# Designing a nanobody against an HTH domain-containing protein

The target was an HTH domain-containing protein from Spirulina subsalsa.

Target sequence, possibly a single domain of the protein: MNKKTRKTLVDITPRLMEFRSLPQKTQEELFPLLGAVAQSALQLIDLLESMGETTYEELAAQLGQNPQTISQKLHALIEGGYPIQLDERTAIAKTGRLRRTAKLL

Starting nanobody, numbered sequentially along the chain: QVQLVESGGGSVQAGGSLRLSCVASGDTDSIKTMGWFRQAPGKEREGVAALTKRTRAAYYADSVKGRFTVSLDNAKNTVYLQMNSLKPEDTALYYCAAVDGKVRKPLKAEDYGYWGQGTQVTVSA

The two are predicted to dock like this:
Amino acid sequence: MNKKTRKTLVDITPRLMEFRSLPQKTQEELFPLLGAVAQSALQLIDLLESMGETTYEELAAQLGQNPQTISQKLHALIEGGYPIQLDERTAIAKTGRLRRTAKLL
Amino acid sequence: QVQLVESGGGSVQAGGSLRLSCVASGDTDSIKTMGWFRQAPGKEREGVAALTKRTRAAYYADSVKGRFTVSLDNAKNTVYLQMNSLKPEDTALYYCAAVDGKVRKPLKAEDYGYWGQGTQVTVSA
Repeated sequence: MNKKTRKTLVDITPRLMEFRSLPQKTQEELFPLLGAVAQSALQLIDLLESMGETTYEELAAQLGQNPQTISQKLHALIEGGYPIQLDERTAIAKTGRLRRTAKLL
Repeated sequence: QVQLVESGGGSVQAGGSLRLSCVASGDTDSIKTMGWFRQAPGKEREGVAALTKRTRAAYYADSVKGRFTVSLDNAKNTVYLQMNSLKPEDTALYYCAAVDGKVRKPLKAEDYGYWGQGTQVTVSA
């Protein structure tokens, strides 16, 4: 994710929070009219809401992105004020690797 | 109060494509997630693809990623499954499903309360 896109995401995050407070049918109807940065962020937030606490790798797989891009988006959303909890110290998947996770608060 | 009707199944040779449709009717404004499931003879029903109506966020089983695409025409209350590069192992009865609440695991059937009758997909070698 380039620096310009990251800054845009930080800047629009309060508007994303307002958007998600709208009735669901309104969100469904307005979503196609939003810009690409907003749409991508709302899809990530939707995945977090439906999946609960999950790994960056799983989020990346579902969005067709790499885990580093997911990390950048999550940090931008947090910087912009979105209530997300990260656990970047998560140890030990079955493979013994440290797995970073995220969840909505 | 929600009825789901699938269509678009059929027979195709390996490598071919099919597009399934699922039309929802009734109290469709309450639906939050729609999904595609499949069941081959002697096997458990498995999730194939799912989509949230709010953001069109899509979920895919690993076995179909890159080959299948789920999409929504919200004005028609219709979800589609575009199936490309079909393989004999994709042969199954395909079901459309929907849920009016939150779904923690979109590819797991236990959260889905509305089901269609299914449409057969047969892929010959």

All structures and binding outcomes described here were computed, not measured.

1. The first variant combined T52I and Y59K in the binder's CDR2 loop. Predicted binding was about the same, so the starting design remained the running best. I52 rested against target D46 where threonine had made a hydrogen bond. K59 kept contact with target Q62 but traded tyrosine's contacts with L47, S50 and M51 for a salt bridge to E58, so gains and losses may have cancelled.

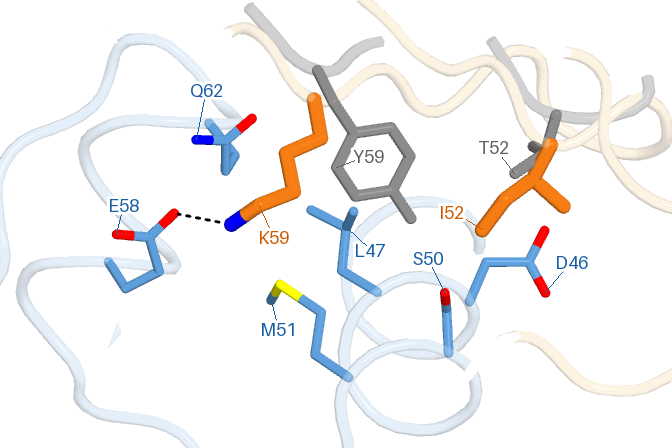
T52I and Y59K near target D46, L47, S50, M51, E58 and Q62, with old side chains gray, new ones orange and target residues blue. Throughout, dashed lines are the polar contacts of just the one model drawn; the text follows the consensus of the predictions, so the two can differ.

2. T55E in CDR2 was paired with K102E in CDR3. The variant was predicted to bind far more weakly and was dropped. Binder T55 had nestled among target F31, L42, Q43 and D46, hydrogen bonding to the last two, while K102 only grazed target E49. The variant could not be placed reliably on the target. Repulsion between the new glutamates and these acidic residues is plausible, but neither mutation was tested alone.

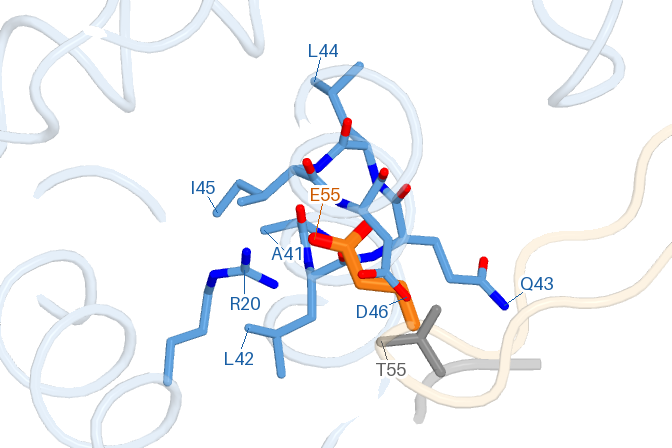
T55E laid onto the earlier design's pose, near target L42, Q43 and D46.

3. T55I was tried alone. It was far inferior by the score and was discarded, with no dependable binding pose. Isoleucine is branched like threonine but is larger and has no hydroxyl. It could not keep the side-chain hydrogen bond to target D46 and probably crowded the site.

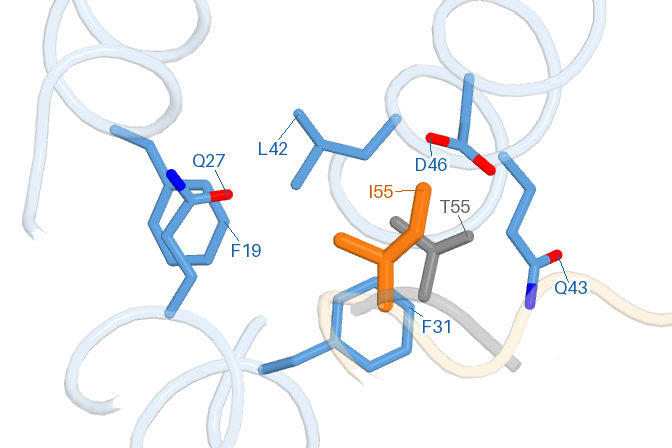
T55I among target F31, L42, Q43 and D46.

4. T55I was then combined with Y59H. Predicted binding was much weaker, and the running best stood. Again the model gave no trustworthy pose. Since T55I had done the same alone, the result said little about histidine at binder position 59.

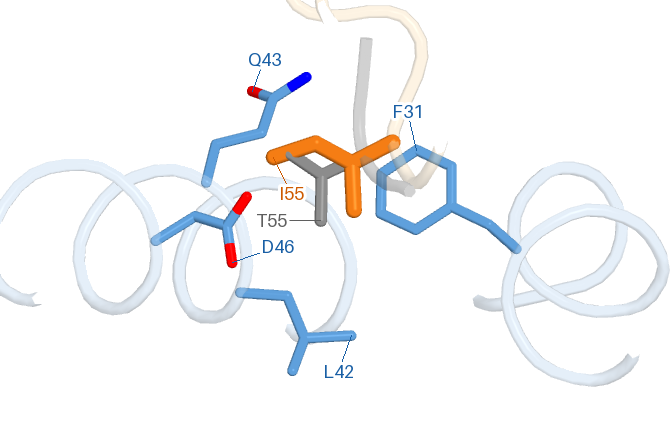
T55I beside target F31, L42, Q43 and D46.

5. R54S and Y59E changed CDR2 together. They were expected to reduce affinity greatly and were not kept. Binder R54 had lain against target Q27 and formed salt bridges with D46 and E49, whereas the variant had no reliable placement. Removing a positive charge while adding a negative one probably suited this acidic surface poorly, though each mutation's share was unknown.

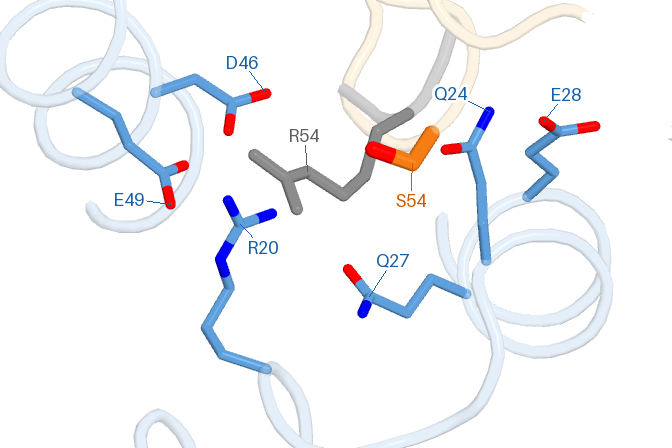
R54S with target R20, Q27, D46 and E49.

6. A57K put a long, charged side chain into CDR2. Predicted affinity hardly moved, and alanine stayed. Alanine had touched target Q43, while lysine hydrogen bonded to the backbone of target Q62. Losses elsewhere, including the bond from binder T52 to target D46 and the salt bridge from binder D29 to target K25, may have offset that gain.

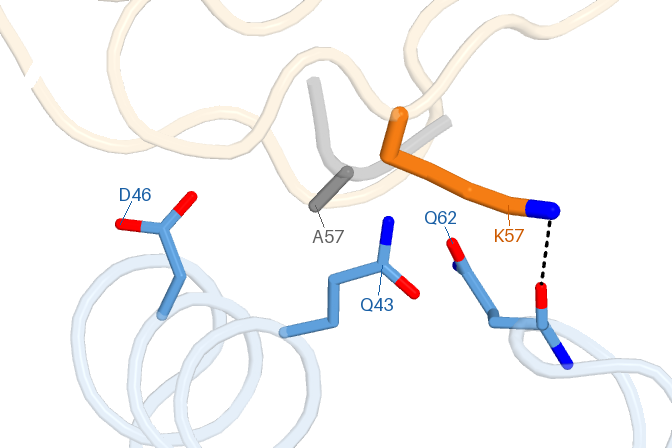
A57K near target Q43, D46 and Q62.

7. R56G removed a CDR2 side chain. The variant was level with the running best by the score and was not adopted. Binder R56 had hydrogen bonded to the backbone of target E28, whereas glycine merely brushed target Q43. Binder N74 also lost its bond to E28, suggesting that these bonds were dispensable here.

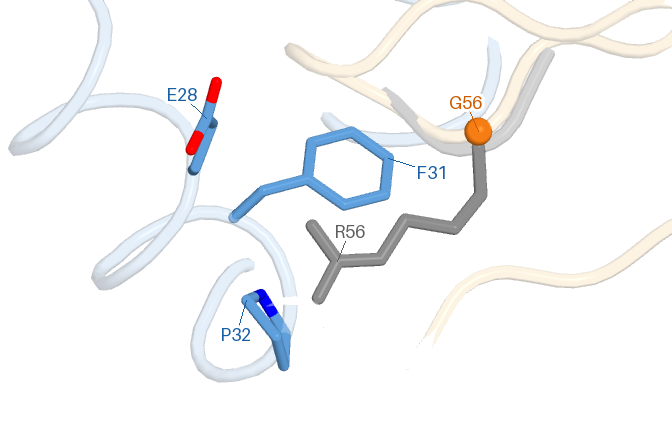
R56G beside target E28, F31 and P32.

8. T55S removed a methyl group from binder position 55. The variant was predicted to bind more tightly and became the running best. Serine preserved threonine's contacts with target F31, L42, Q43 and D46 and added a backbone hydrogen bond to D46. The smaller residue may have let the loop settle more comfortably while keeping its hydroxyl.

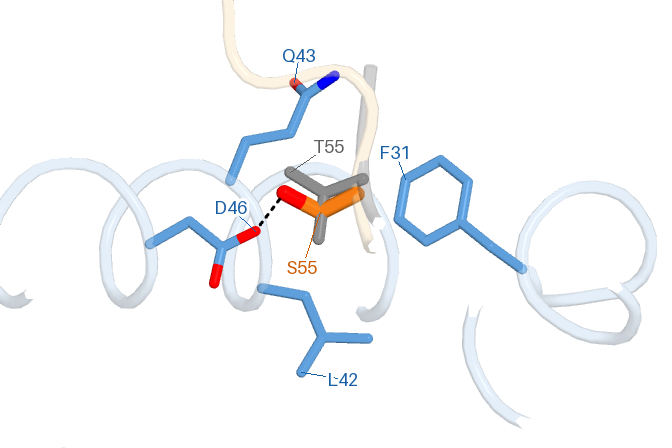
T55S among target F31, L42, Q43 and D46.

9. D29M was made in CDR1 of the design now carrying S55. Predicted binding was essentially unchanged, so D29 stayed. The salt bridge to target K25 gave way to nonpolar contact with the same lysine, which apparently served about as well.

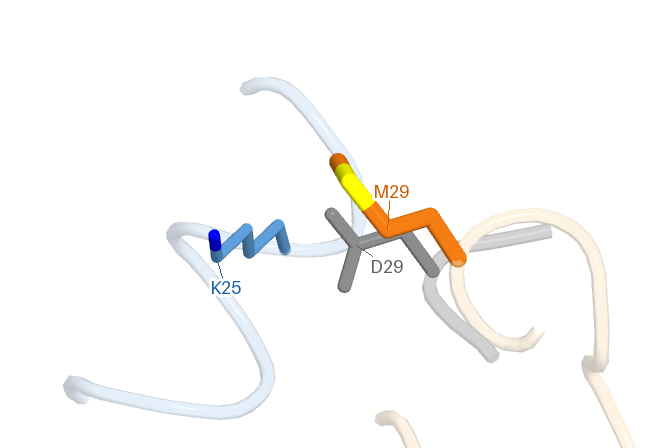
D29M next to target K25.

10. K32Y introduced an aromatic ring into CDR1. It was expected to leave affinity about the same and was not retained. Lysine had touched and hydrogen bonded to target Q24, while tyrosine only skimmed target Q24, D46 and E49. Binder I31 and R54 picked up contacts with Q24, perhaps compensating.

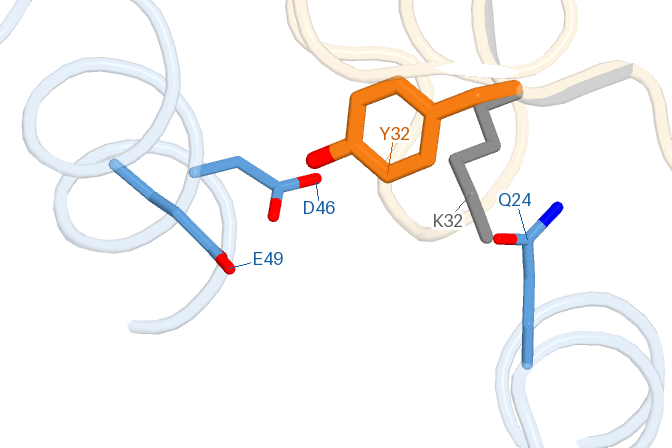
K32Y with target Q24, D46 and E49.

11. T52V in CDR2 came with P106K in CDR3. The pair was inferior by the score and was set aside. Valine lost threonine's hydrogen bond to target D46, while lysine gained one to target S50, which proline had scarcely reached. Binder S55 also lost contact with target F31 and L42. A disturbed CDR2 may have outweighed the new bond, but the mutations were not separated.

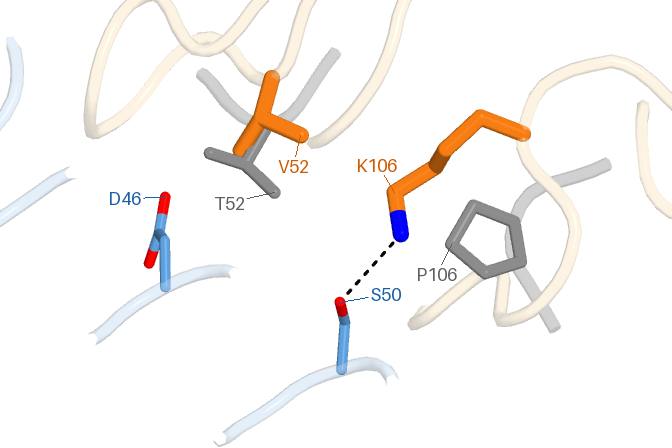
T52V and P106K near target D46 and S50.

12. R54N placed a shorter, neutral side chain in CDR2. Predicted binding was weaker, and arginine stayed. Asparagine kept contact with target Q27 and hydrogen bonded to it, but the salt bridges to target D46 and E49 disappeared, as did the backbone bond from binder S55 to D46. This suggested that a long, positive side chain was valuable here despite the like charge of nearby target R20.

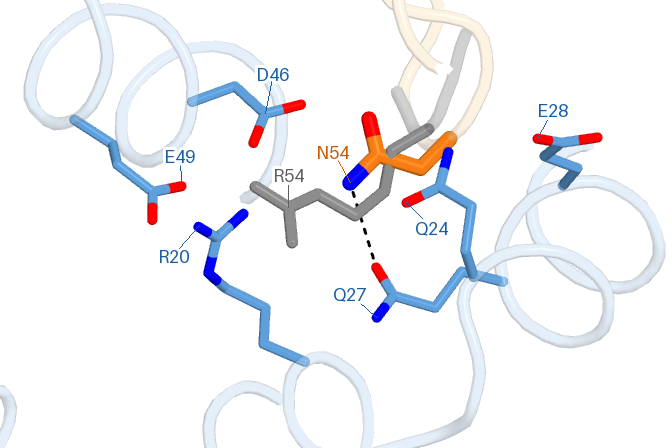
R54N with target R20, Q27, D46 and E49.

13. D29S removed a negative charge from CDR1. The variant was comparable by the score, leaving the running best as it was. Serine made no lasting contact in place of the salt bridge to target K25. As with D29M, that bridge appeared to contribute little.

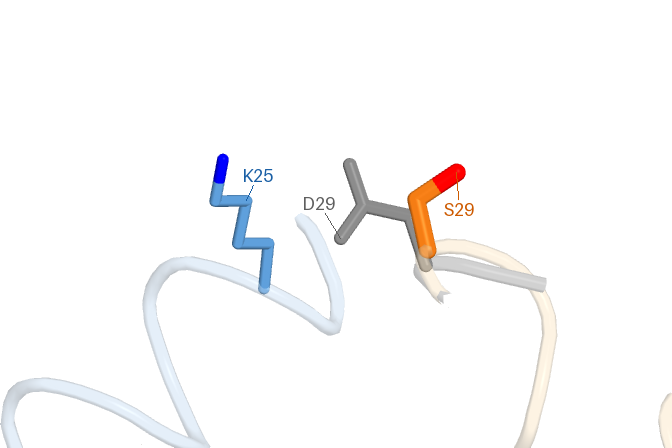
D29S next to target K25.

14. A57L enlarged a nonpolar side chain in CDR2. It was expected to enhance affinity and joined S55 in the running best. Alanine had by then touched target Q43 and L47, and leucine leaned on L47. Binder R56 gained contacts with target F31 and Q43, although S55 gave up some of its own. Leucine probably covered the hydrophobic L47 better than alanine or the lysine tried earlier.

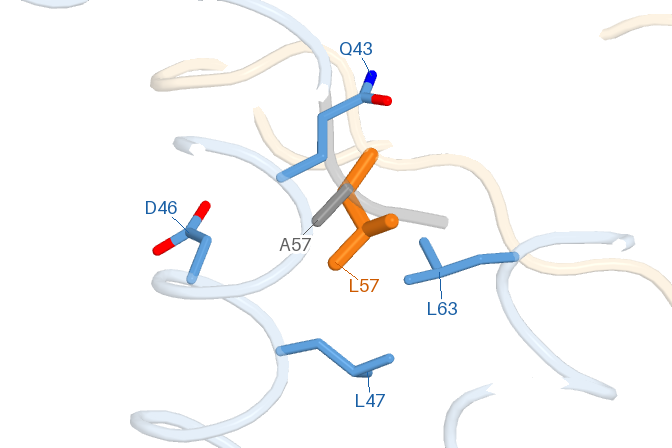
A57L among target Q43, D46, L47 and L63.

15. S55T restored the original threonine alongside binder L57. Predicted binding was similar, so serine stayed. Threonine kept the hydrogen bonds to target Q43 and D46 and regained contact with target L42. Serine's earlier advantage thus seemed to depend on the surrounding loop.

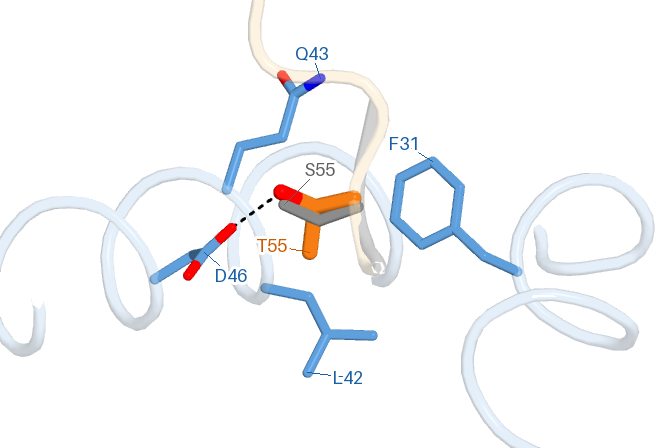
S55T among target F31, L42, Q43 and D46.

16. T52N and S55G were made together in CDR2. The variant was predicted to bind more weakly and was dropped. Asparagine hydrogen bonded to target D46, which binder T52 now only grazed. Glycine, however, held none of serine's contacts with target F31, Q43 and D46. Losing that anchor was a plausible cause, though an effect of T52N could not be excluded.

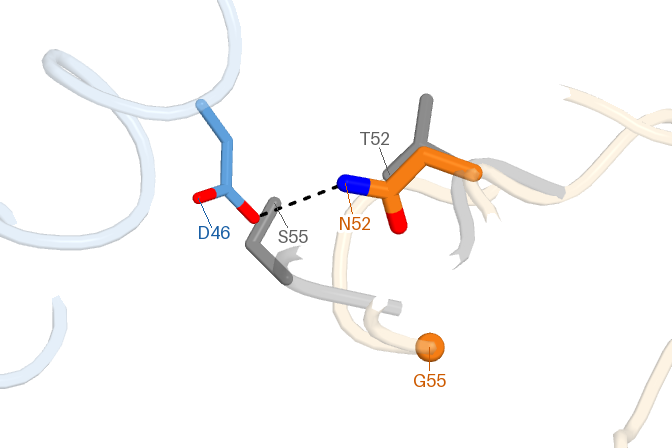
S55G and T52N near target D46, with the old binder laid onto the new pose.

17. V103I and P106L changed CDR3. The variant was superior by the score, and both mutations entered the running best. Where valine had just brushed target S50, I103 sat against it and formed a hydrogen bond between their backbones. Proline had lacked a stable contact, whereas L106 reached target L47 and Q62, with a backbone hydrogen bond to Q62. Together the mutations appeared to give CDR3 a firmer hold.

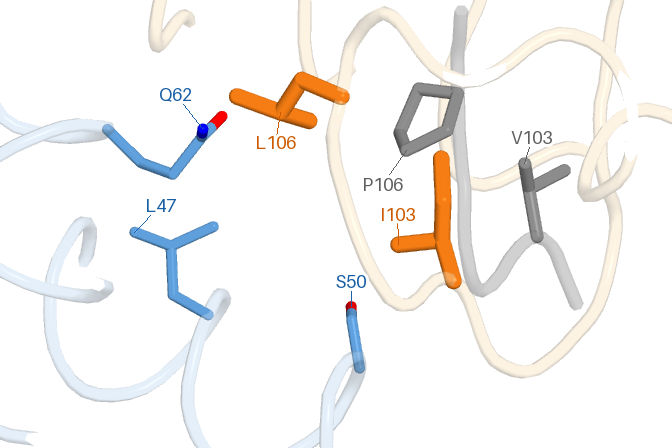
V103I and P106L with target L47, S50 and Q62.

18. S55T and L106P returned two binder positions to their starting residues. They were expected to reduce affinity, and neither was kept. Threonine retained serine's contacts and added target L42, but proline lost leucine's hold on target L47 and Q62. Because S55T alone had been neutral in variant 15, losing L106 was the likelier cause, although that comparison involved a different CDR3.

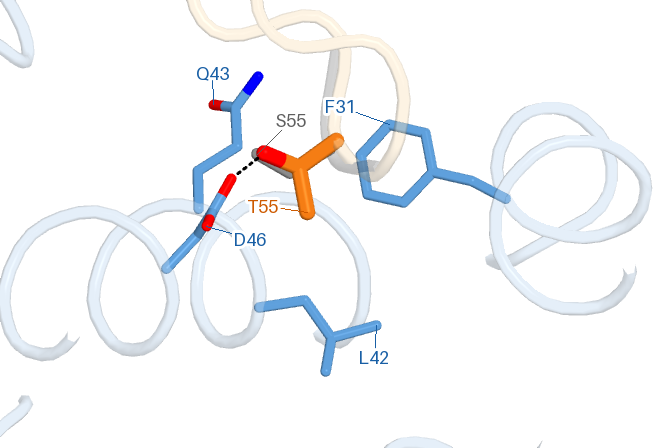
S55T beside target F31, L42, Q43 and D46.

19. K32Y was tried on the design carrying S55, L57, I103 and L106. Predicted binding was far weaker, and lysine stayed. Tyrosine made only glancing contact with target Q24 in place of a hydrogen bond. In CDR3, K102 lost its bond to the backbone of target E49, and L106 lost its contact with target L47 and its backbone bond to Q62. The same mutation had been neutral in variant 10, so the ring may have conflicted with the new CDR3 arrangement.

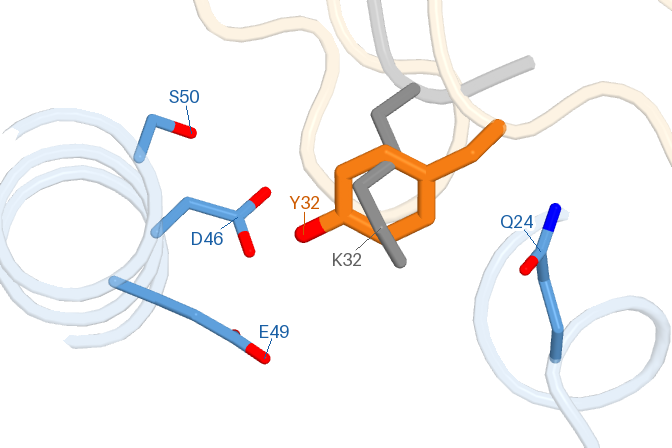
K32Y with target Q24, D46, E49 and S50.

The best design overall was variant 17, which carried T55S, A57L, V103I and P106L. It had a confidently modelled interface and was predicted to bind far more tightly than the starting nanobody.

Final sequence: QVQLVESGGGSVQAGGSLRLSCVASGDTDSIKTMGWFRQAPGKEREGVAALTKRSRLAYYADSVKGRFTVSLDNAKNTVYLQMNSLKPEDTALYYCAAVDGKIRKLLKAEDYGYWGQGTQVTVSA

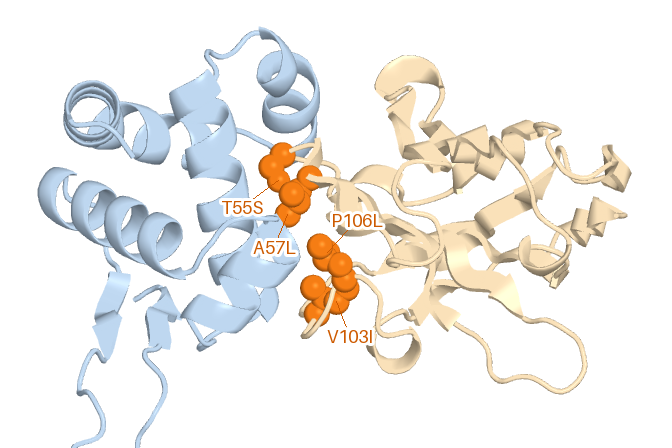
The whole final complex, with the target pale blue, the binder pale orange and side chains that differ from the start as orange spheres.

Against this target, the predictions favor a CDR2 anchored around target D46. Binder position 55 needs a small side chain with a hydroxyl, serine or threonine, that fits beside target F31 and Q43 and bonds to D46. Position 54 prefers arginine, which reaches the acidic target pair D46 and E49. The predictions also favor hydrophobic cover for target L47, supplied by binder L57 and L106, with the latter accompanied by I103 against target S50. With that CDR3 in place, binder K32 is best kept near target Q24. Binder positions 29 and 56 were tolerant where tested.

The predictions argue against isoleucine at binder position 55, against removing the charge at 54, and against tyrosine at 32 alongside the final CDR3. Combinations that put glycine at 55 or added glutamates to the binding loops also fared poorly. A mutation that looks neutral is worth checking again whenever nearby loops change.